# Reading an antibody interface on GTP-dependent dephospho-CoA kinase

The surface this antibody Fv covers is a patchwork of helices, strands and loops on the GTP-dependent dephospho-CoA kinase of Pyrobaculum arsenaticum. Acidic, basic and hydrophobic side chains all contribute to it. Every structure and binding effect described here comes from computation, and none was measured in a laboratory.

Target sequence: MTCYKLSRRRDLFAFPYPLTVWRDPPRSVEVVRDFVESYDIRHIYTVGDVVTRNFLEYGLAPTSVAVDEKTRRGIKVEGLGLYKRVIRVNNPPGYITEEAWAAVEEAVEGGVLIKVDGEEDMLSLAFIKLAPPRSVVAYGHYLGALVAIPVDWYRDSILRLFNYLEQCQQKA

Starting design: VH: EVQLLESGGDLVQPGGSLRLSCAASGFTFSKYAMSWVRQAPGKGLEWVSAITGYTQKTHYADSVKGRFTISRDNSQNTLYLQMNSLRVEDTAVYICAKDKFHQYGYFDYWGQGTLVTVSS VL: DIQMTQSPSSLSASVGDRVTITCRASQGIRSDLAWFQQKPGKAPKSLIYAASKLVDKVPTQFSGSGSGTDFTLTISSLQPEDFATYYCQQSWDRPMTFGGGTKVEIK

HC and LC mark the binder's heavy and light chains, each numbered sequentially rather than by an antibody scheme. At the start, HC T52 through T55 gather around target E37, HC H102 rests against target V36, I44 and L60, and both chains make backbone hydrogen bonds to target R42. Each variant is built on and compared with the template, the best design so far.

## Variant 1

Q: Would LC S91W tighten or loosen the grip on the target?

A: Loosen it, according to the prediction. LC S91, in CDR-L3, hydrogen-bonds to target R42 through its backbone. Tryptophan could in principle keep that bond, but the variant has no reliable pose. Its bulky double ring may fit poorly here. The template stays.

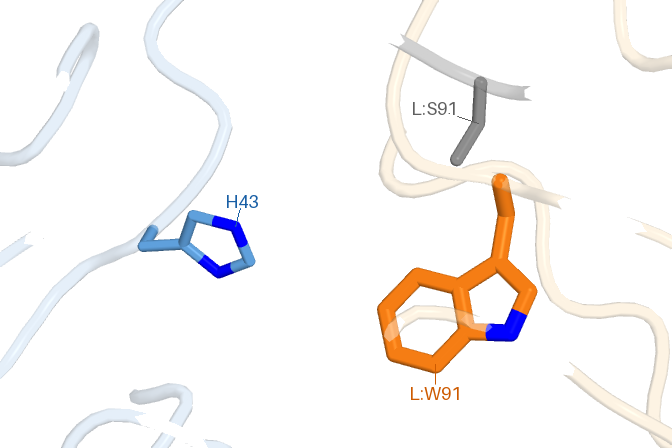
LC S91W near target H43, with the old side chain in gray, the new one in orange and the target residue in blue. In every panel, a dashed line is a polar contact in that particular model; the text follows the consensus of the predictions, so the two can differ.

## Variant 2

Q: Is binding better after LC S91E, or not?

A: Not. It is predicted to be far worse. The bond to target R42 can no longer be traced, because the binder's placement becomes uncertain. A nearby arginine does not guarantee a salt bridge, and glutamate may instead bury an unpaired charge. Serine remains.

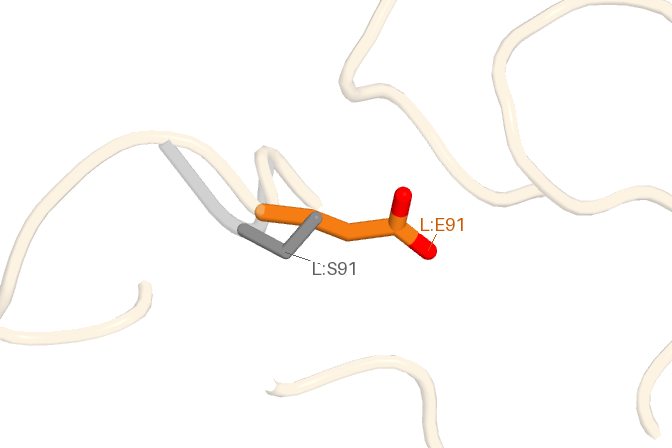
LC S91E, with the old binder laid onto the new pose and no target residue close enough to draw.

## Variant 3

Q: How would LC S91Y change the interaction with the target?

A: It is expected to strengthen it greatly. LC Y91 keeps the backbone bond to target R42, and the gains appear elsewhere. HC F101 now meets target L82, HC Y104 meets target T63, and the LC W92 backbone bonds to target R42. Tyrosine may brace the neighboring loops without tryptophan's width or glutamate's charge. This becomes the template.

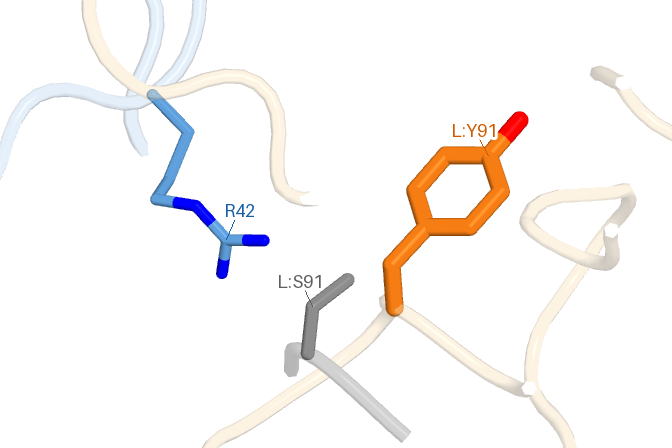
LC S91Y beside target R42.

## Variant 4

Q: Suppose HC K31W/LC R94H were present. Would the Fv become a poorer binder?

A: Yes, a much poorer one, as modelled. In the template, HC K31 hydrogen-bonds to the backbone of target L56 and E57 and touches target G59, while LC R94 forms a salt bridge with target D40. The variant yields no trustworthy pose, and neither mutation can be blamed alone. Both are dropped.

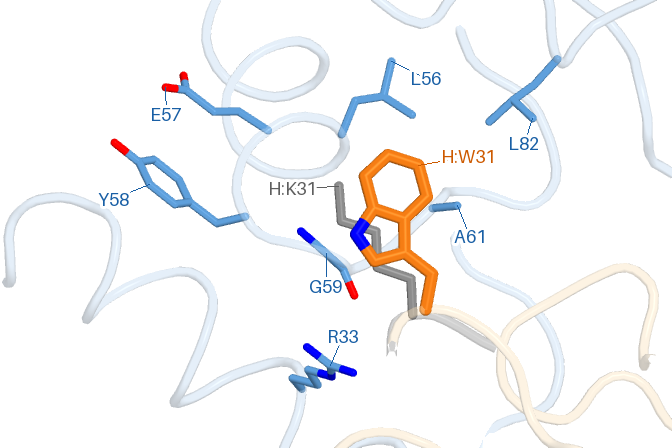
HC K31W with target residues including L56, E57 and G59.

## Variant 5

Q: Would HC H102L/LC R94H tighten or loosen the grip?

A: Loosen it sharply, the prediction says. HC H102 nestles among target R42, H43, I44 and L60 and hydrogen-bonds to the backbone of target I41. A leucine side chain cannot make that bond, which may matter. However, the new pose is uncertain, and LC R94H, shared with variant 4, could account for both losses. The template holds.

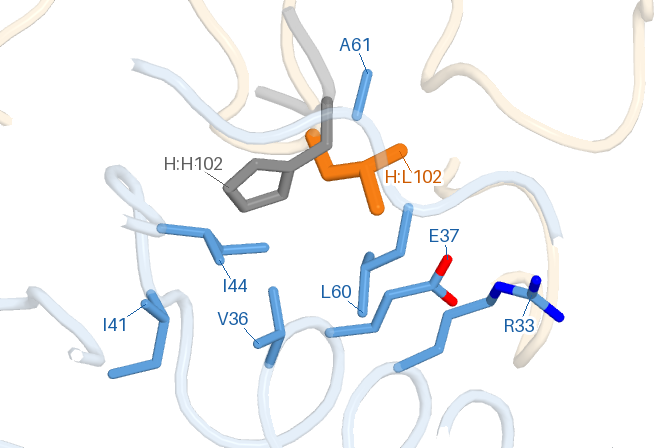
HC H102L with target residues including V36, I41, I44 and L60.

## Variant 6

Q: Is binding better after HC K31L/LC R94Y, or not?

A: Better, yes, by prediction. HC L31 gives up lysine's hydrogen bonds and lies against target G59 and L60, a plausible home for a nonpolar side chain. LC Y94 makes no lasting target contact, so the salt bridge to target D40 goes, but so does a positive charge close to target R42.

HC K57 and H59 now engage target D40, although HC Y54 and H102 lose some packing. This comparison cannot divide the credit, and both mutations enter the template.

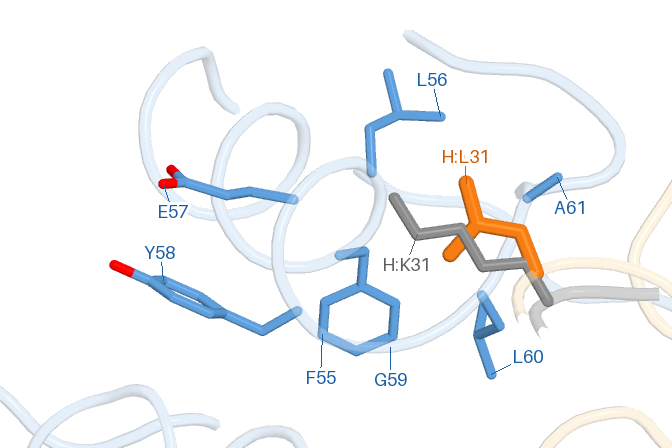
HC K31L along target residues F55 through A61.

## Variant 7

Q: How would LC Y94R change the interaction?

A: It would weaken it greatly, as computed. Arginine regains its salt bridge with target D40 and again sits near target R42. Meanwhile, HC L31 leaves target L60, and HC Y54 loses its backbone bond to target E37. Charge repulsion and these shifts may outweigh the bridge. This single reversal shows that tyrosine is preferred here even without a steady contact, so it stays.

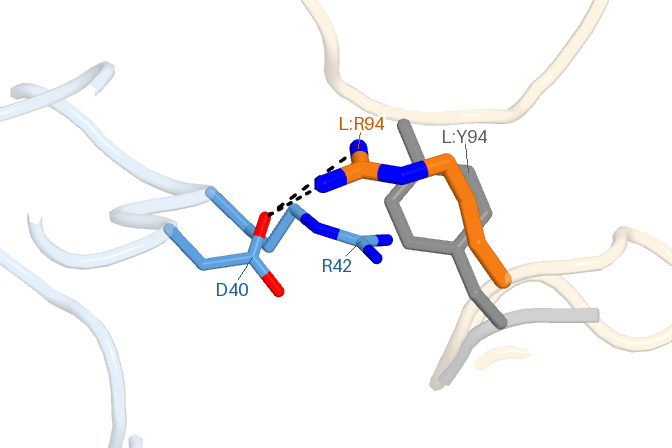
LC Y94R near target D40 and R42.

## Variant 8

Q: Suppose HC G53N/LC D32H were present. Would the Fv bind more poorly?

A: Yes, far more poorly in the prediction. HC G53 only grazes target E37, as LC D32 does target H43, and the variant has no dependable pose. Such faint contacts do not explain the loss. The heavy-chain loop may need glycine's small size or flexibility, but that mutation is not tested alone. Neither is kept.

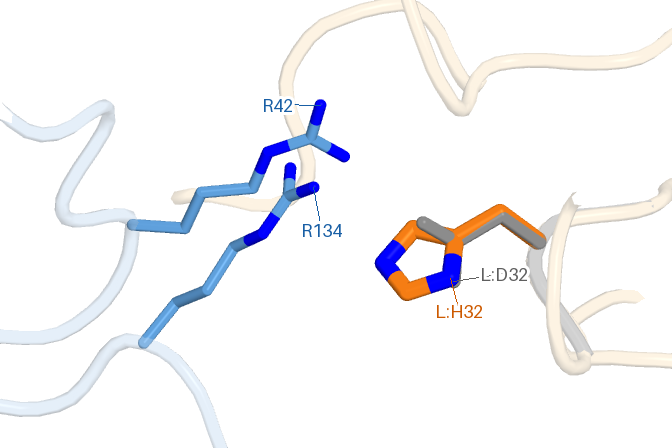
LC D32H with target R42 and R134, the old binder laid onto the new pose.

## Variant 9

Q: Would HC T55Y/LC D56E tighten or loosen the grip?

A: Loosen it considerably, as modelled. HC Y55 reaches target R33 and hydrogen-bonds to target D34, but lacks threonine's side-chain bond to target E37. HC Y54 also loses its backbone bond to that glutamate. LC E56, like the aspartate before it, just brushes target K84. The large ring may unsettle the heavy-chain loop, though the light-chain mutation could contribute. The template is unchanged.

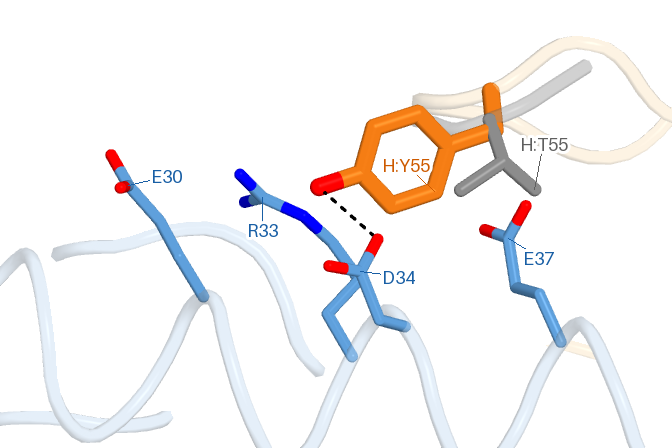
HC T55Y beside target E30, R33, D34 and E37.

## Variant 10

Q: Is binding better after LC R30K, or not?

A: Not. Predicted binding is far worse. LC R30, in CDR-L1, leans on target P132, whereas the lysine variant cannot be placed with confidence. Since the charge is preserved, arginine's reach or flat guanidinium group may be what matters. Arginine is retained.

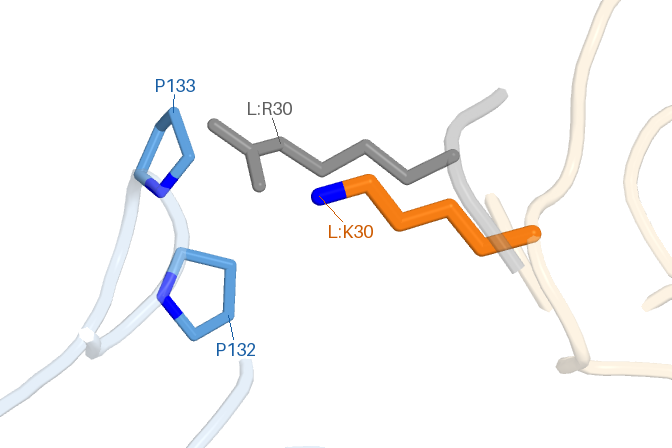
LC R30K near target P132 and P133.

## Variant 11

Q: How would LC D32H/LC W92Q change the interaction?

A: It likely wouldn't change it, going by the prediction. LC Q92 loses tryptophan's contact with target P133 but preserves the backbone bonds to target R42 and R134. LC H32 only skims target H43 and E109. Heavy-chain gains may offset the hydrogen bonds that LC K53 loses.

Tolerance of LC D32H here points toward HC G53N as the trouble in variant 8, without proving it. Neither new residue is carried forward.

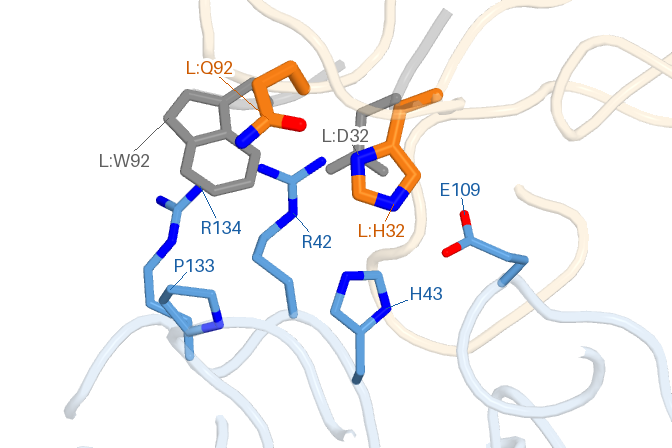
LC D32H/LC W92Q with target R42, H43, E109, P133 and R134.

## Variant 12

Q: Suppose HC T55G/LC D32R were present. Would the Fv become a poorer binder?

A: No, it is predicted to be a better one. LC R32 forms a salt bridge with target E109 and hydrogen-bonds to target H43 and the backbone of target V108. A long, positive side chain seems to suit this spot better than a short, negative one.

HC G55 sheds threonine's side-chain contacts but keeps the backbone bond to target E37. Elsewhere, HC L31 gains a backbone bond with target A61, while HC K57 loses its salt bridge to target D40. Neither mutation is isolated, and the pair joins the template.

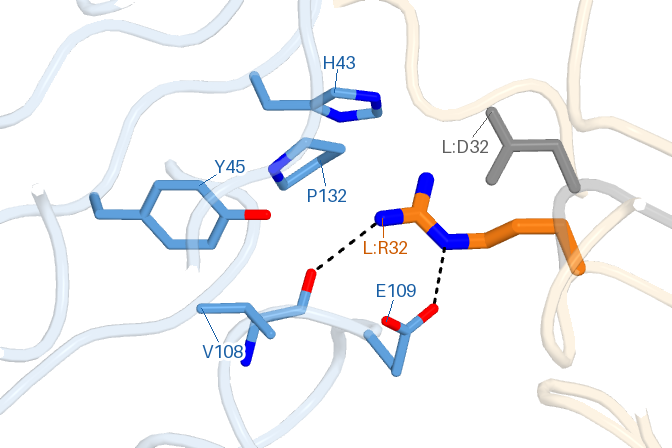
LC D32R with target H43, Y45, V108, E109 and P132.

## Variant 13

Q: Would LC R30F/LC R32H tighten or loosen the grip?

A: Loosen it a great deal, by prediction. Both arginines form salt bridges with target E109 in the template. Phenylalanine is uncharged and histidine mostly so, and no convincing pose emerges. Losing the paired positive charges is a plausible cause, though each mutation's share is unknown. Both arginines stay.

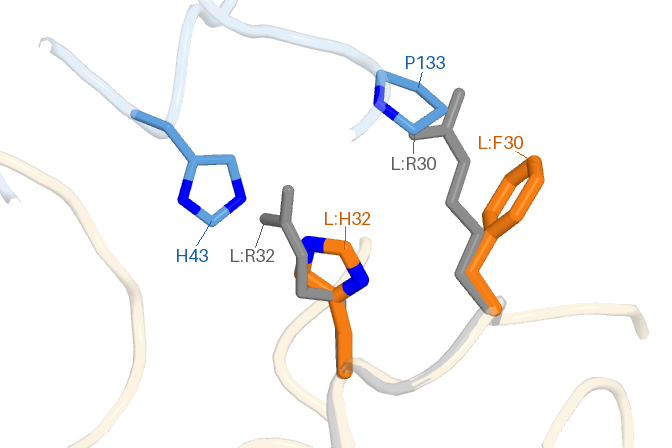
LC R30F/LC R32H with target H43 and P133, the old binder laid onto the new pose.

## Variant 14

Q: Is binding better after LC R32D/LC D93L, or not?

A: Not. It is computed to be much worse. Aspartate replaces the arginine that engages target H43, V108 and E109, and leucine replaces LC D93, which lightly touches target R42 and R134. The resulting pose is unreliable. Poorer charge matching at either position could be responsible, and the template stands.

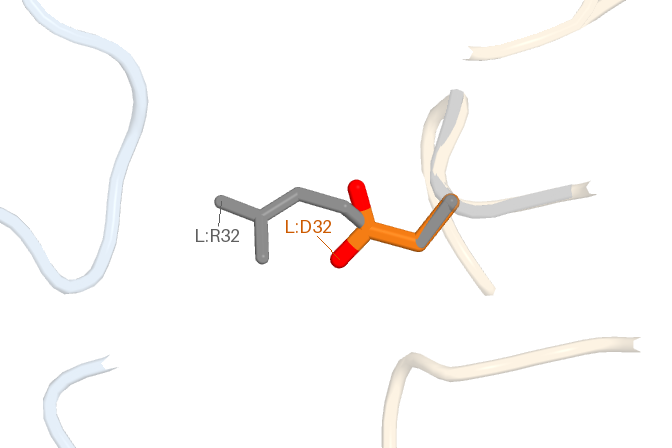
LC R32D, with the old binder laid onto the new pose and no target residue near enough to show.

## What the target wants

The best design overall is variant 12, which carries HC K31L/T55G and LC D32R/S91Y/R94Y. It is predicted to bind far better than the start, and its interface is modelled with confidence.

Final design: VH: EVQLLESGGDLVQPGGSLRLSCAASGFTFSLYAMSWVRQAPGKGLEWVSAITGYGQKTHYADSVKGRFTISRDNSQNTLYLQMNSLRVEDTAVYICAKDKFHQYGYFDYWGQGTLVTVSS VL: DIQMTQSPSSLSASVGDRVTITCRASQGIRSRLAWFQQKPGKAPKSLIYAASKLVDKVPTQFSGSGSGTDFTLTISSLQPEDFATYYCQQYWDYPMTFGGGTKVEIK

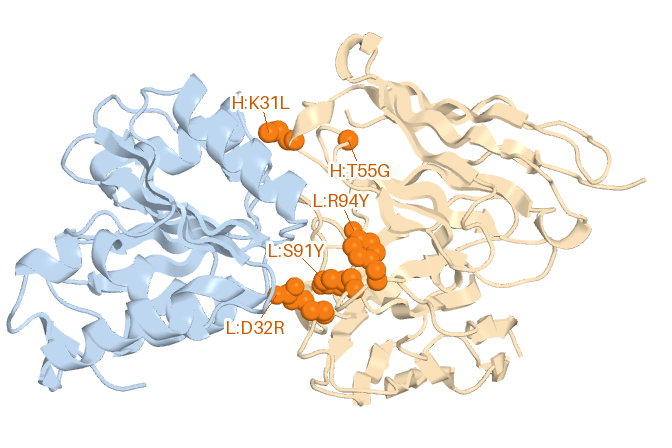
The whole final complex, with the target in pale blue, the binder in pale orange and the side chains that differ from the start as orange spheres.

On the heavy chain, the predictions favor hydrophobic and aromatic side chains at HC L31, Y32 and F101 over the patch containing target L56, L60, A61 and L82. HC H102 combines packing with hydrogen bonding, while HC Q103 and Y104 hold target R42 through their backbones. HC T52 through Q56 wrap target E37, largely with backbone bonds, and the favored loop has glycines at HC 53 and 55.

On the light chain, the predictions favor arginines at LC 30 and 32 facing target E109, and tyrosines at LC 91 and 94. LC 92 appears more tolerant, perhaps because its hydrogen bonds use the backbone.

They argue against tryptophan or glutamate at LC 91, lysine at LC 30, and arginine at LC 94 beside target R42. With less certainty, since the evidence comes from paired mutations, they also discourage histidine at LC 94, replacing HC H102, and adding bulk to the loop around target E37.